Engineer: The target is 4a-hydroxytetrahydrobiopterin dehydratase from Deinococcaceae: MTLTHQEIQDQLPSGWTGSVSGISRDFTFESYEAGVAFAVHLALMAQRANHHPDTLTIGWKTVRVTYTTHSEGGVTGRDIAAARKVNTVIP

The starting minibinder is: SDEEVEAIRKGLEEMIENPVDKSIKEAARIMKLLLEEAEKVPPELMREVLKILKVLFESLKRKREEKLQ

Co-folded model of the target and the binder:
């Protein structure tokens, strides 16, 4: 069941932004290798949780992570839970 | 192999303890977290992730060696 804009704003974990269409967070690193390792870690977590980012983008010393629930056409509690889980693996 | 995993783990722990700079320390900590997560996935997936981790680890090791000179 998709969340309203207000429900999203009330539940977004620290550092995340978004709206009814999706939520995202940008991470920065001291090296490219750190970003790659972080992105692969998130991919493994997604596979174990059976809930995957909409996008996972490796840039220069950056990683951008986005979540939405395509089958529901918007952001759900699963997206919020995934974002919270990502926040637990920040070094 | 188990020997290869242990070698990577020990190398990362050494870099965390004696990092040269913040860049090496950050990368080593993140790679150690990746290794710990990889140990929780099925063996086939773990093997593929270890191939990636080995590349990143060797790159980090070379960077650290360059900074020590």

Analyst: All structures and binding effects discussed here come from prediction, and none is measured.

Engineer: Binder A27, in helix 2, rests against target A34. After A27->K, is the binder predicted to bind more or less avidly?

Analyst: Far less avidly, it seems. The mutant has no reliable placement on the target, so its contacts are unknown. A long, charged lysine probably fits poorly where a methyl group meets the target's helix.

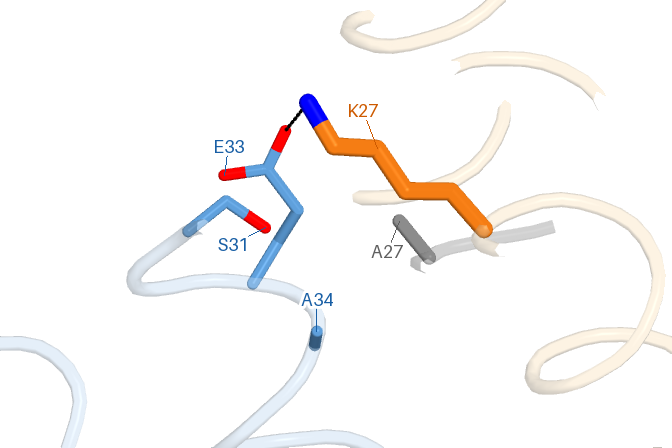
A27->K is shown near target S31, E33 and A34, with the old side chain gray, the new one orange and target residues blue. Here and below, any dashes link polar atoms that lie close in one sampled model; the text counts only contacts that most of the models share.

Engineer: Binder L56, in helix 3, touches target E33, V36 and A37. Determine whether predicted binding rises after L56->K.

Analyst: No, it falls steeply, and no convincing bound arrangement emerges. Although target E33 offers an opposite charge, burying lysine beside the nonpolar V36 and A37 likely costs too much.

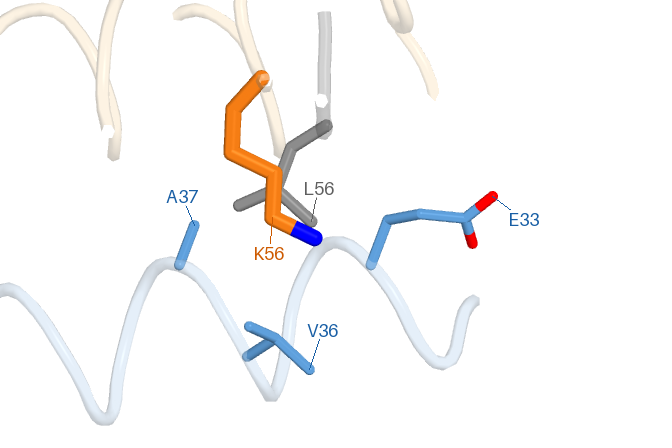
L56->K is shown with target E33, V36 and A37.

Engineer: Binder E37, in helix 2, lies against target H41, L44 and M45 and forms a salt bridge with R48. Real talk, is E37->R bad news for binding?

Analyst: Yes, predicted binding suffers. Arginine still meets target H41 and L44, but loses M45 and puts a positive charge near R48. Binder K40 and V41 also lose touch with R48. Trading attraction for repulsion is the likely cause.

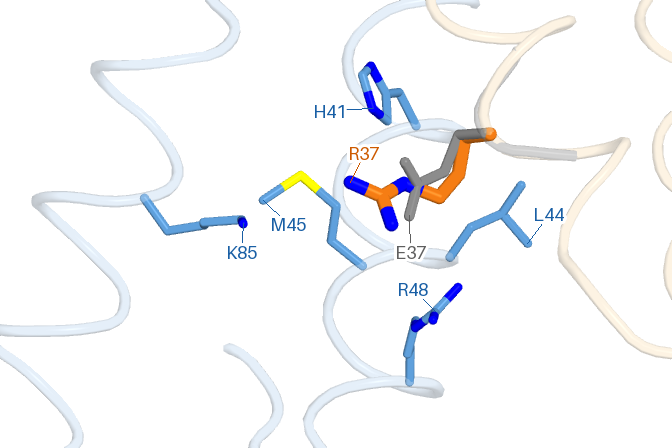
E37->R is shown with target H41, L44, M45 and R48.

Engineer: Back to binder L56 and its target neighbours E33, V36 and A37. If L56->Y were adopted, would it be worth keeping?

Analyst: No, modelled binding declines with it. Tyrosine keeps target E33 and V36 but gives up A37, suggesting that a flat ring matches this patch less well than leucine's branched end.

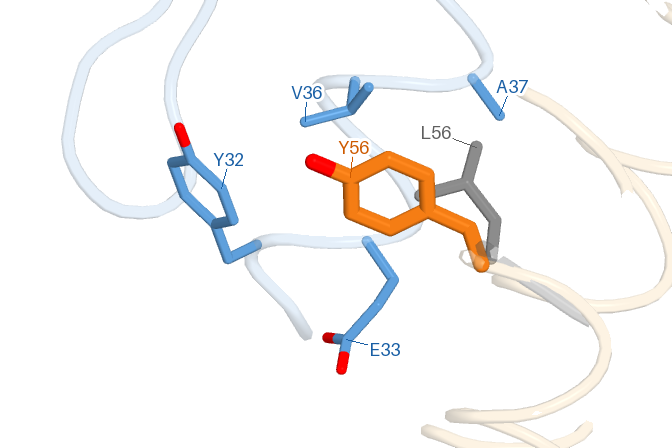
L56->Y is shown with target Y32, E33, V36 and A37.

Engineer: Binder E26, in helix 2, contacts target loop residues F29 and E30 and hydrogen-bonds to the E30 backbone. How does E26->I affect the thermodynamic favourability of binding?

Analyst: It is predicted to go down. Isoleucine only grazes target E30, and binder K63 stops packing against target E33. The new side chain cannot hydrogen-bond, which probably loosens the hold on the loop.

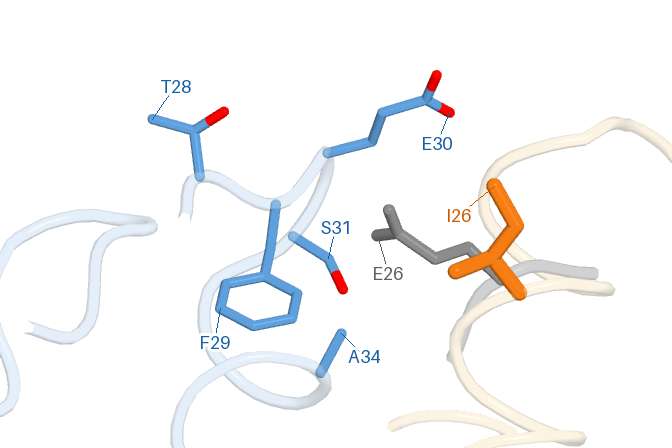
E26->I is shown with target T28, F29, E30 and S31.

Engineer: Binder A27 has a nonpolar partner in target A34. Does the binder bind better with A27->I?

Analyst: No, much worse in the prediction, with no trustworthy complex to inspect. Being hydrophobic is apparently not enough, and isoleucine's branched bulk may crowd the target's helix.

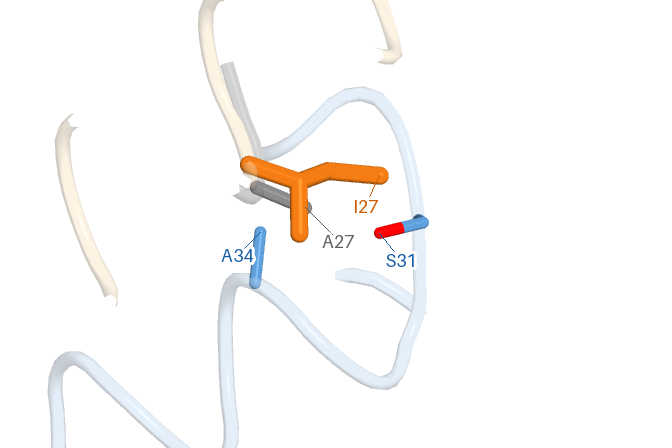
A27->I is shown with target S31 and A34.

Engineer: At that same contact with target A34, does A27->T make the binder bind more or less avidly?

Analyst: Apparently neither; computed binding looks about the same, and the parent keeps alanine. Threonine touches target E33 and A34 and hydrogen-bonds to S31. Binder S59 gains packing against target E33, while binder E26 loses target F29. The new hydrogen bond may offset the cost of extra bulk.

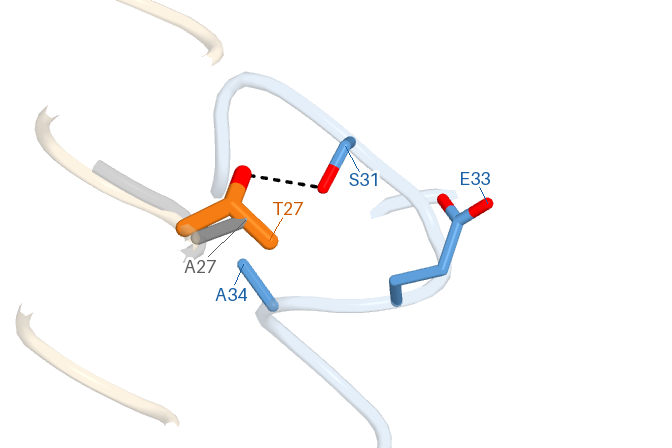
A27->T is shown with target S31, E33 and A34.

Engineer: The parent's L56 still covers target E33, V36 and A37. Determine whether binding rises after L56->N.

Analyst: No, it is predicted to fall sharply, and the binder's position becomes uncertain. Asparagine is close to leucine in size but polar. Together with lysine and tyrosine, it suggests that this patch needs both a greasy surface and a matching shape.

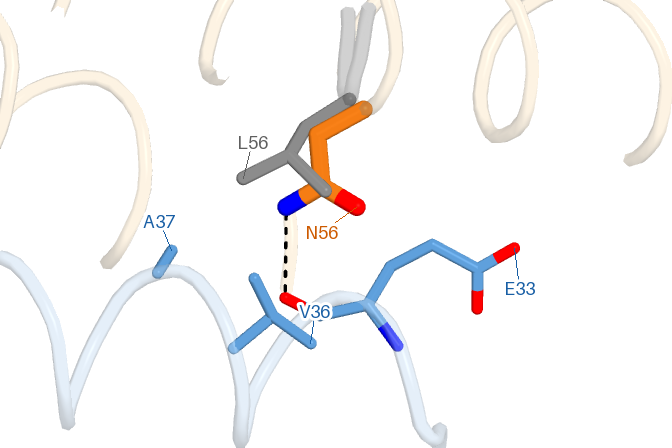
L56->N is shown with target E33, V36 and A37.

Engineer: Binder P42 sits in the loop between helices 2 and 3, with no lasting target contact. Real talk, is P42->E bad news for binding?

Analyst: No, good news: predicted binding rises, and this mutant becomes the parent. Glutamate makes no consistent contact either, so the contacts don't explain the gain. An effect on loop shape or overall charge is possible.

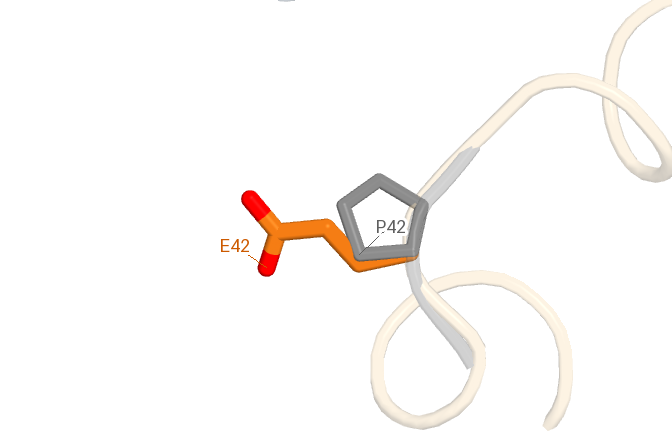
P42->E is shown with no target residue close enough to draw.

Engineer: Binder M31, in helix 2, only brushes target E33 and A37. If M31->S were added to this parent, would it be worth keeping?

Analyst: No, binding is expected to decline, so methionine stays. Serine just skims target A37. Binder I30 trades target A34 and P91 for I90, binder E26 picks up target A34, and binder S23 hydrogen-bonds to the backbone of target E30. These shifts suggest that methionine helps seat the helix despite its light contact.

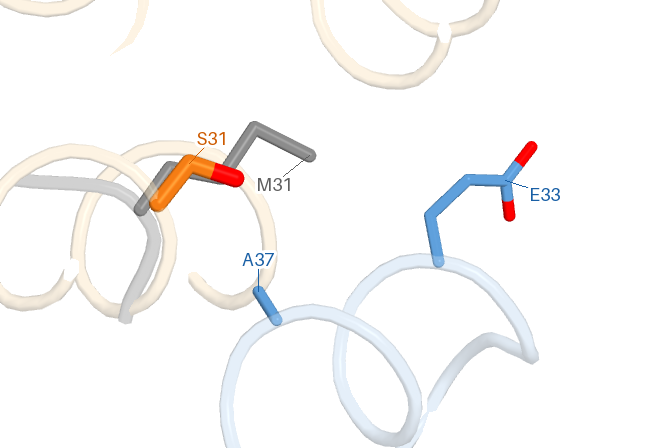
M31->S is shown with target E33 and A37.

Engineer: Binder L34, in helix 2, presses against target A37, V40 and H41. How is the thermodynamic favourability of binding affected by L34->A?

Analyst: It goes up in the prediction, and the swap joins P42->E in the parent. Alanine retains only target H41. Lost contacts don't explain an improvement by themselves, but a smaller side chain may let the helices settle together with less strain.

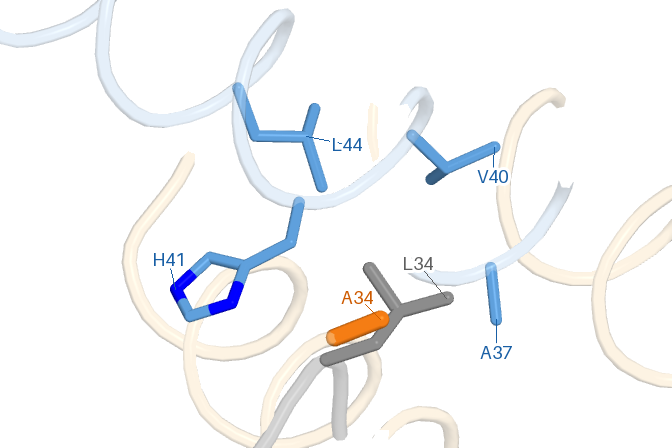
L34->A is shown with target A37, V40, H41 and L44.

Engineer: Binder V49, in helix 3, leans on target L44. Does the binder bind better with V49->A?

Analyst: Yes, better as modelled, so this swap is carried forward too. Alanine still meets target L44, and binder L45 now reaches target Q47. Trimming the side chain may allow a closer approach, and alanine generally suits a helix better than valine does.

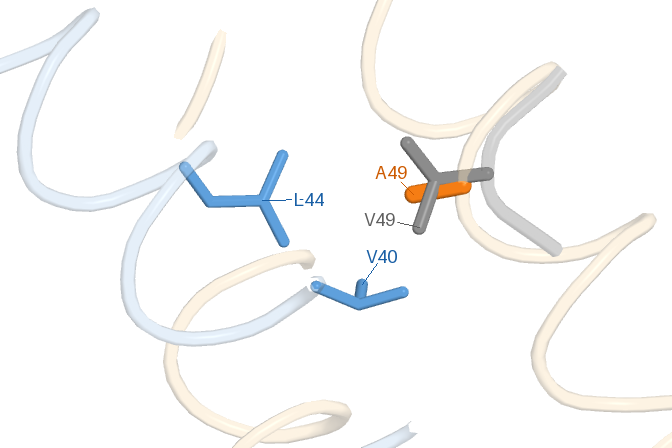
V49->A is shown with target V40 and L44.

Engineer: In this parent, binder A27 still faces target A34. After A27->M, does the binder bind more or less avidly?

Analyst: Much less avidly, the prediction says. Methionine touches target S31 and A34, but binder S59 and K63 lose their packing against target E33, and binder E26 comes near the like charge of target E30. The longer side chain probably pushes this end of the interface out of position.

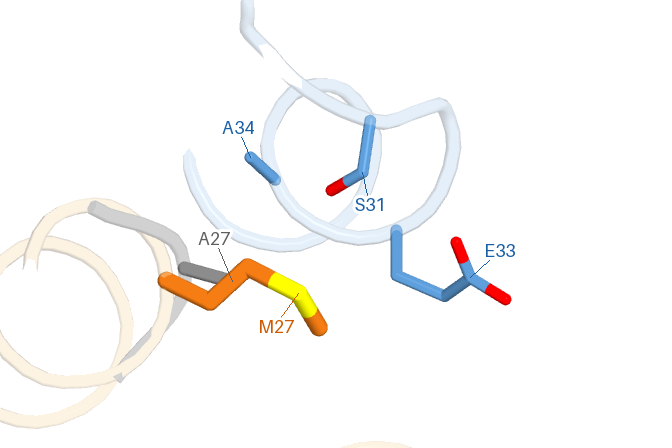
A27->M is shown with target S31, E33 and A34.

Engineer: Binder E37 still pairs with target R48 and contacts H41, L44 and M45. Determine whether binding rises after E37->W.

Analyst: No, computed binding drops heavily, and there is no dependable pose to read contacts from. Tryptophan adds bulk and, like arginine, removes the negative charge, which points to the salt bridge with target R48 as important.

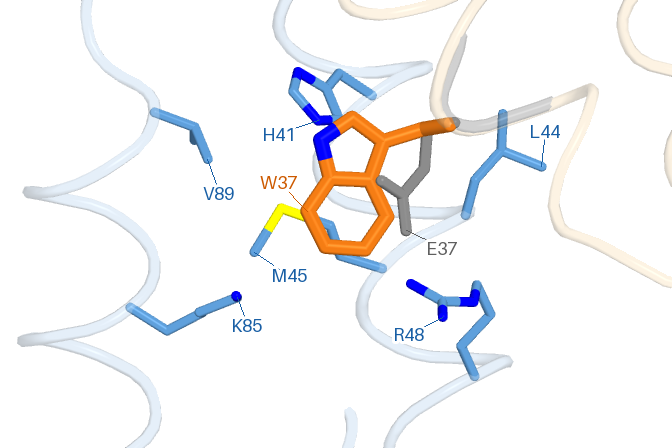
E37->W is laid onto the parent's pose beside target H41, L44, M45 and R48.

Engineer: The binder's own A34 now touches target H41. Real talk, is A34->K bad news for binding?

Analyst: Yes, predicted binding suffers badly, and the mutant finds no credible docking position. Since alanine also outperforms leucine here, space is probably tight, and lysine would add the cost of burying a charge.

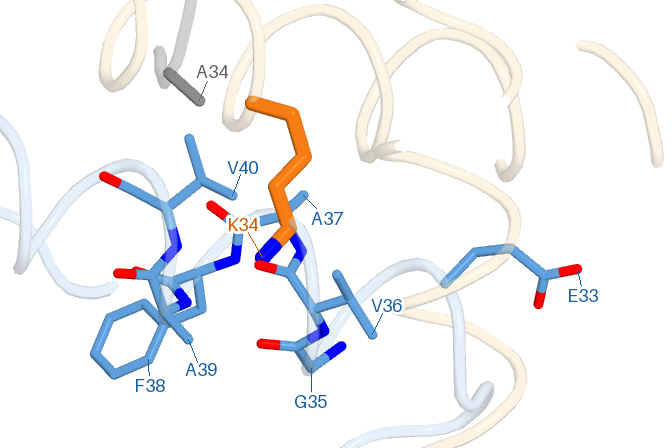
Binder A34->K is laid onto the parent's pose beside target V36, A37, F38 and V40.

Engineer: Consider binder A27 against target A34 again. If A27->V were adopted, would it be worth keeping?

Analyst: No, modelled binding declines greatly. Valine keeps target A34, but target E33 loses its packing with binder L56 and S59, along with the hydrogen bond from S59. Valine is about the size of threonine, which is tolerated in the starting design, so the difference may be that it has no hydroxyl to repay its bulk by bonding to target S31.

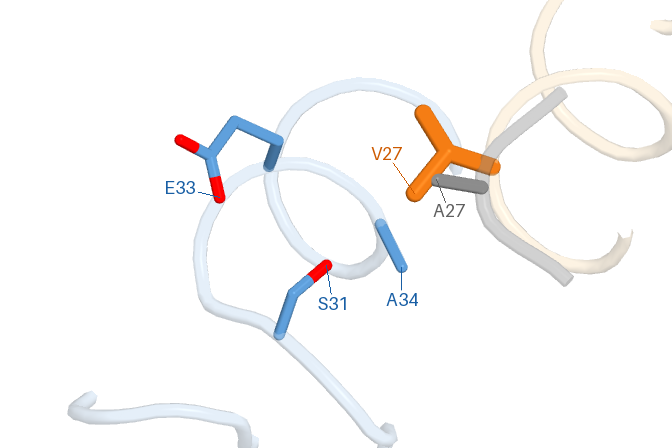
A27->V is shown with target S31, E33 and A34.

Engineer: Which design comes out best overall?

Analyst: The one carrying L34->A/P42->E/V49->A, which is predicted to bind far better than the starting design and has a confidently modelled interface. Its sequence is: SDEEVEAIRKGLEEMIENPVDKSIKEAARIMKLALEEAEKVEPELMREALKILKVLFESLKRKREEKLQ

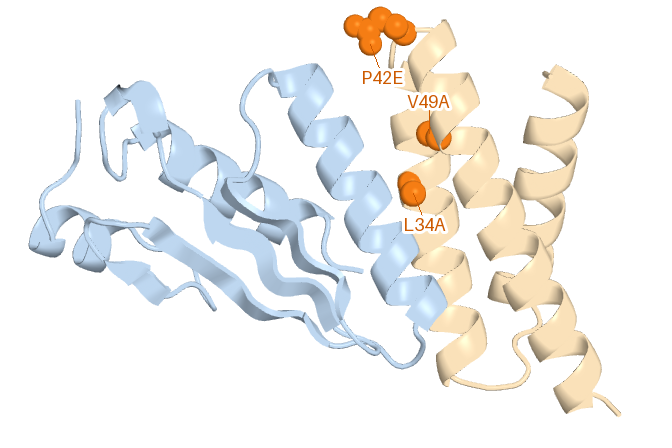
The whole final complex is shown with the target pale blue, the binder pale orange and the side chains that differ from the start as orange spheres.

Engineer: What does this target want from a binder?

Analyst: The predictions favour a close-fitting nonpolar centre with polar contacts at either end. In the centre, binder I30 lies against target F29, A34, A37, F38 and P91, and binder L53 meets target V40, though neither is tested by a swap. Binder position 56, over target V36 and A37, favours leucine above tyrosine, and far above lysine or asparagine. Binder position 31 favours methionine over serine.

At one end, the predictions favour binder E37 for its salt bridge to target R48. At the other, they favour binder E26, which hydrogen-bonds to the backbone of target E30. Nearby, binder K22 pairs with target E30, and binder S59 and K63 hold target E33, although those binder positions are also untested.

Small side chains matter too, as predicted binding favours alanine at binder positions 27, 34 and 49, with threonine tolerated at 27. Glutamate is favoured over proline at binder loop position 42, for no reason the contacts reveal. The changes to avoid are nonpolar bulk at 27, lysine at 27, 34 or 56, and giving up the glutamates at 26 and 37.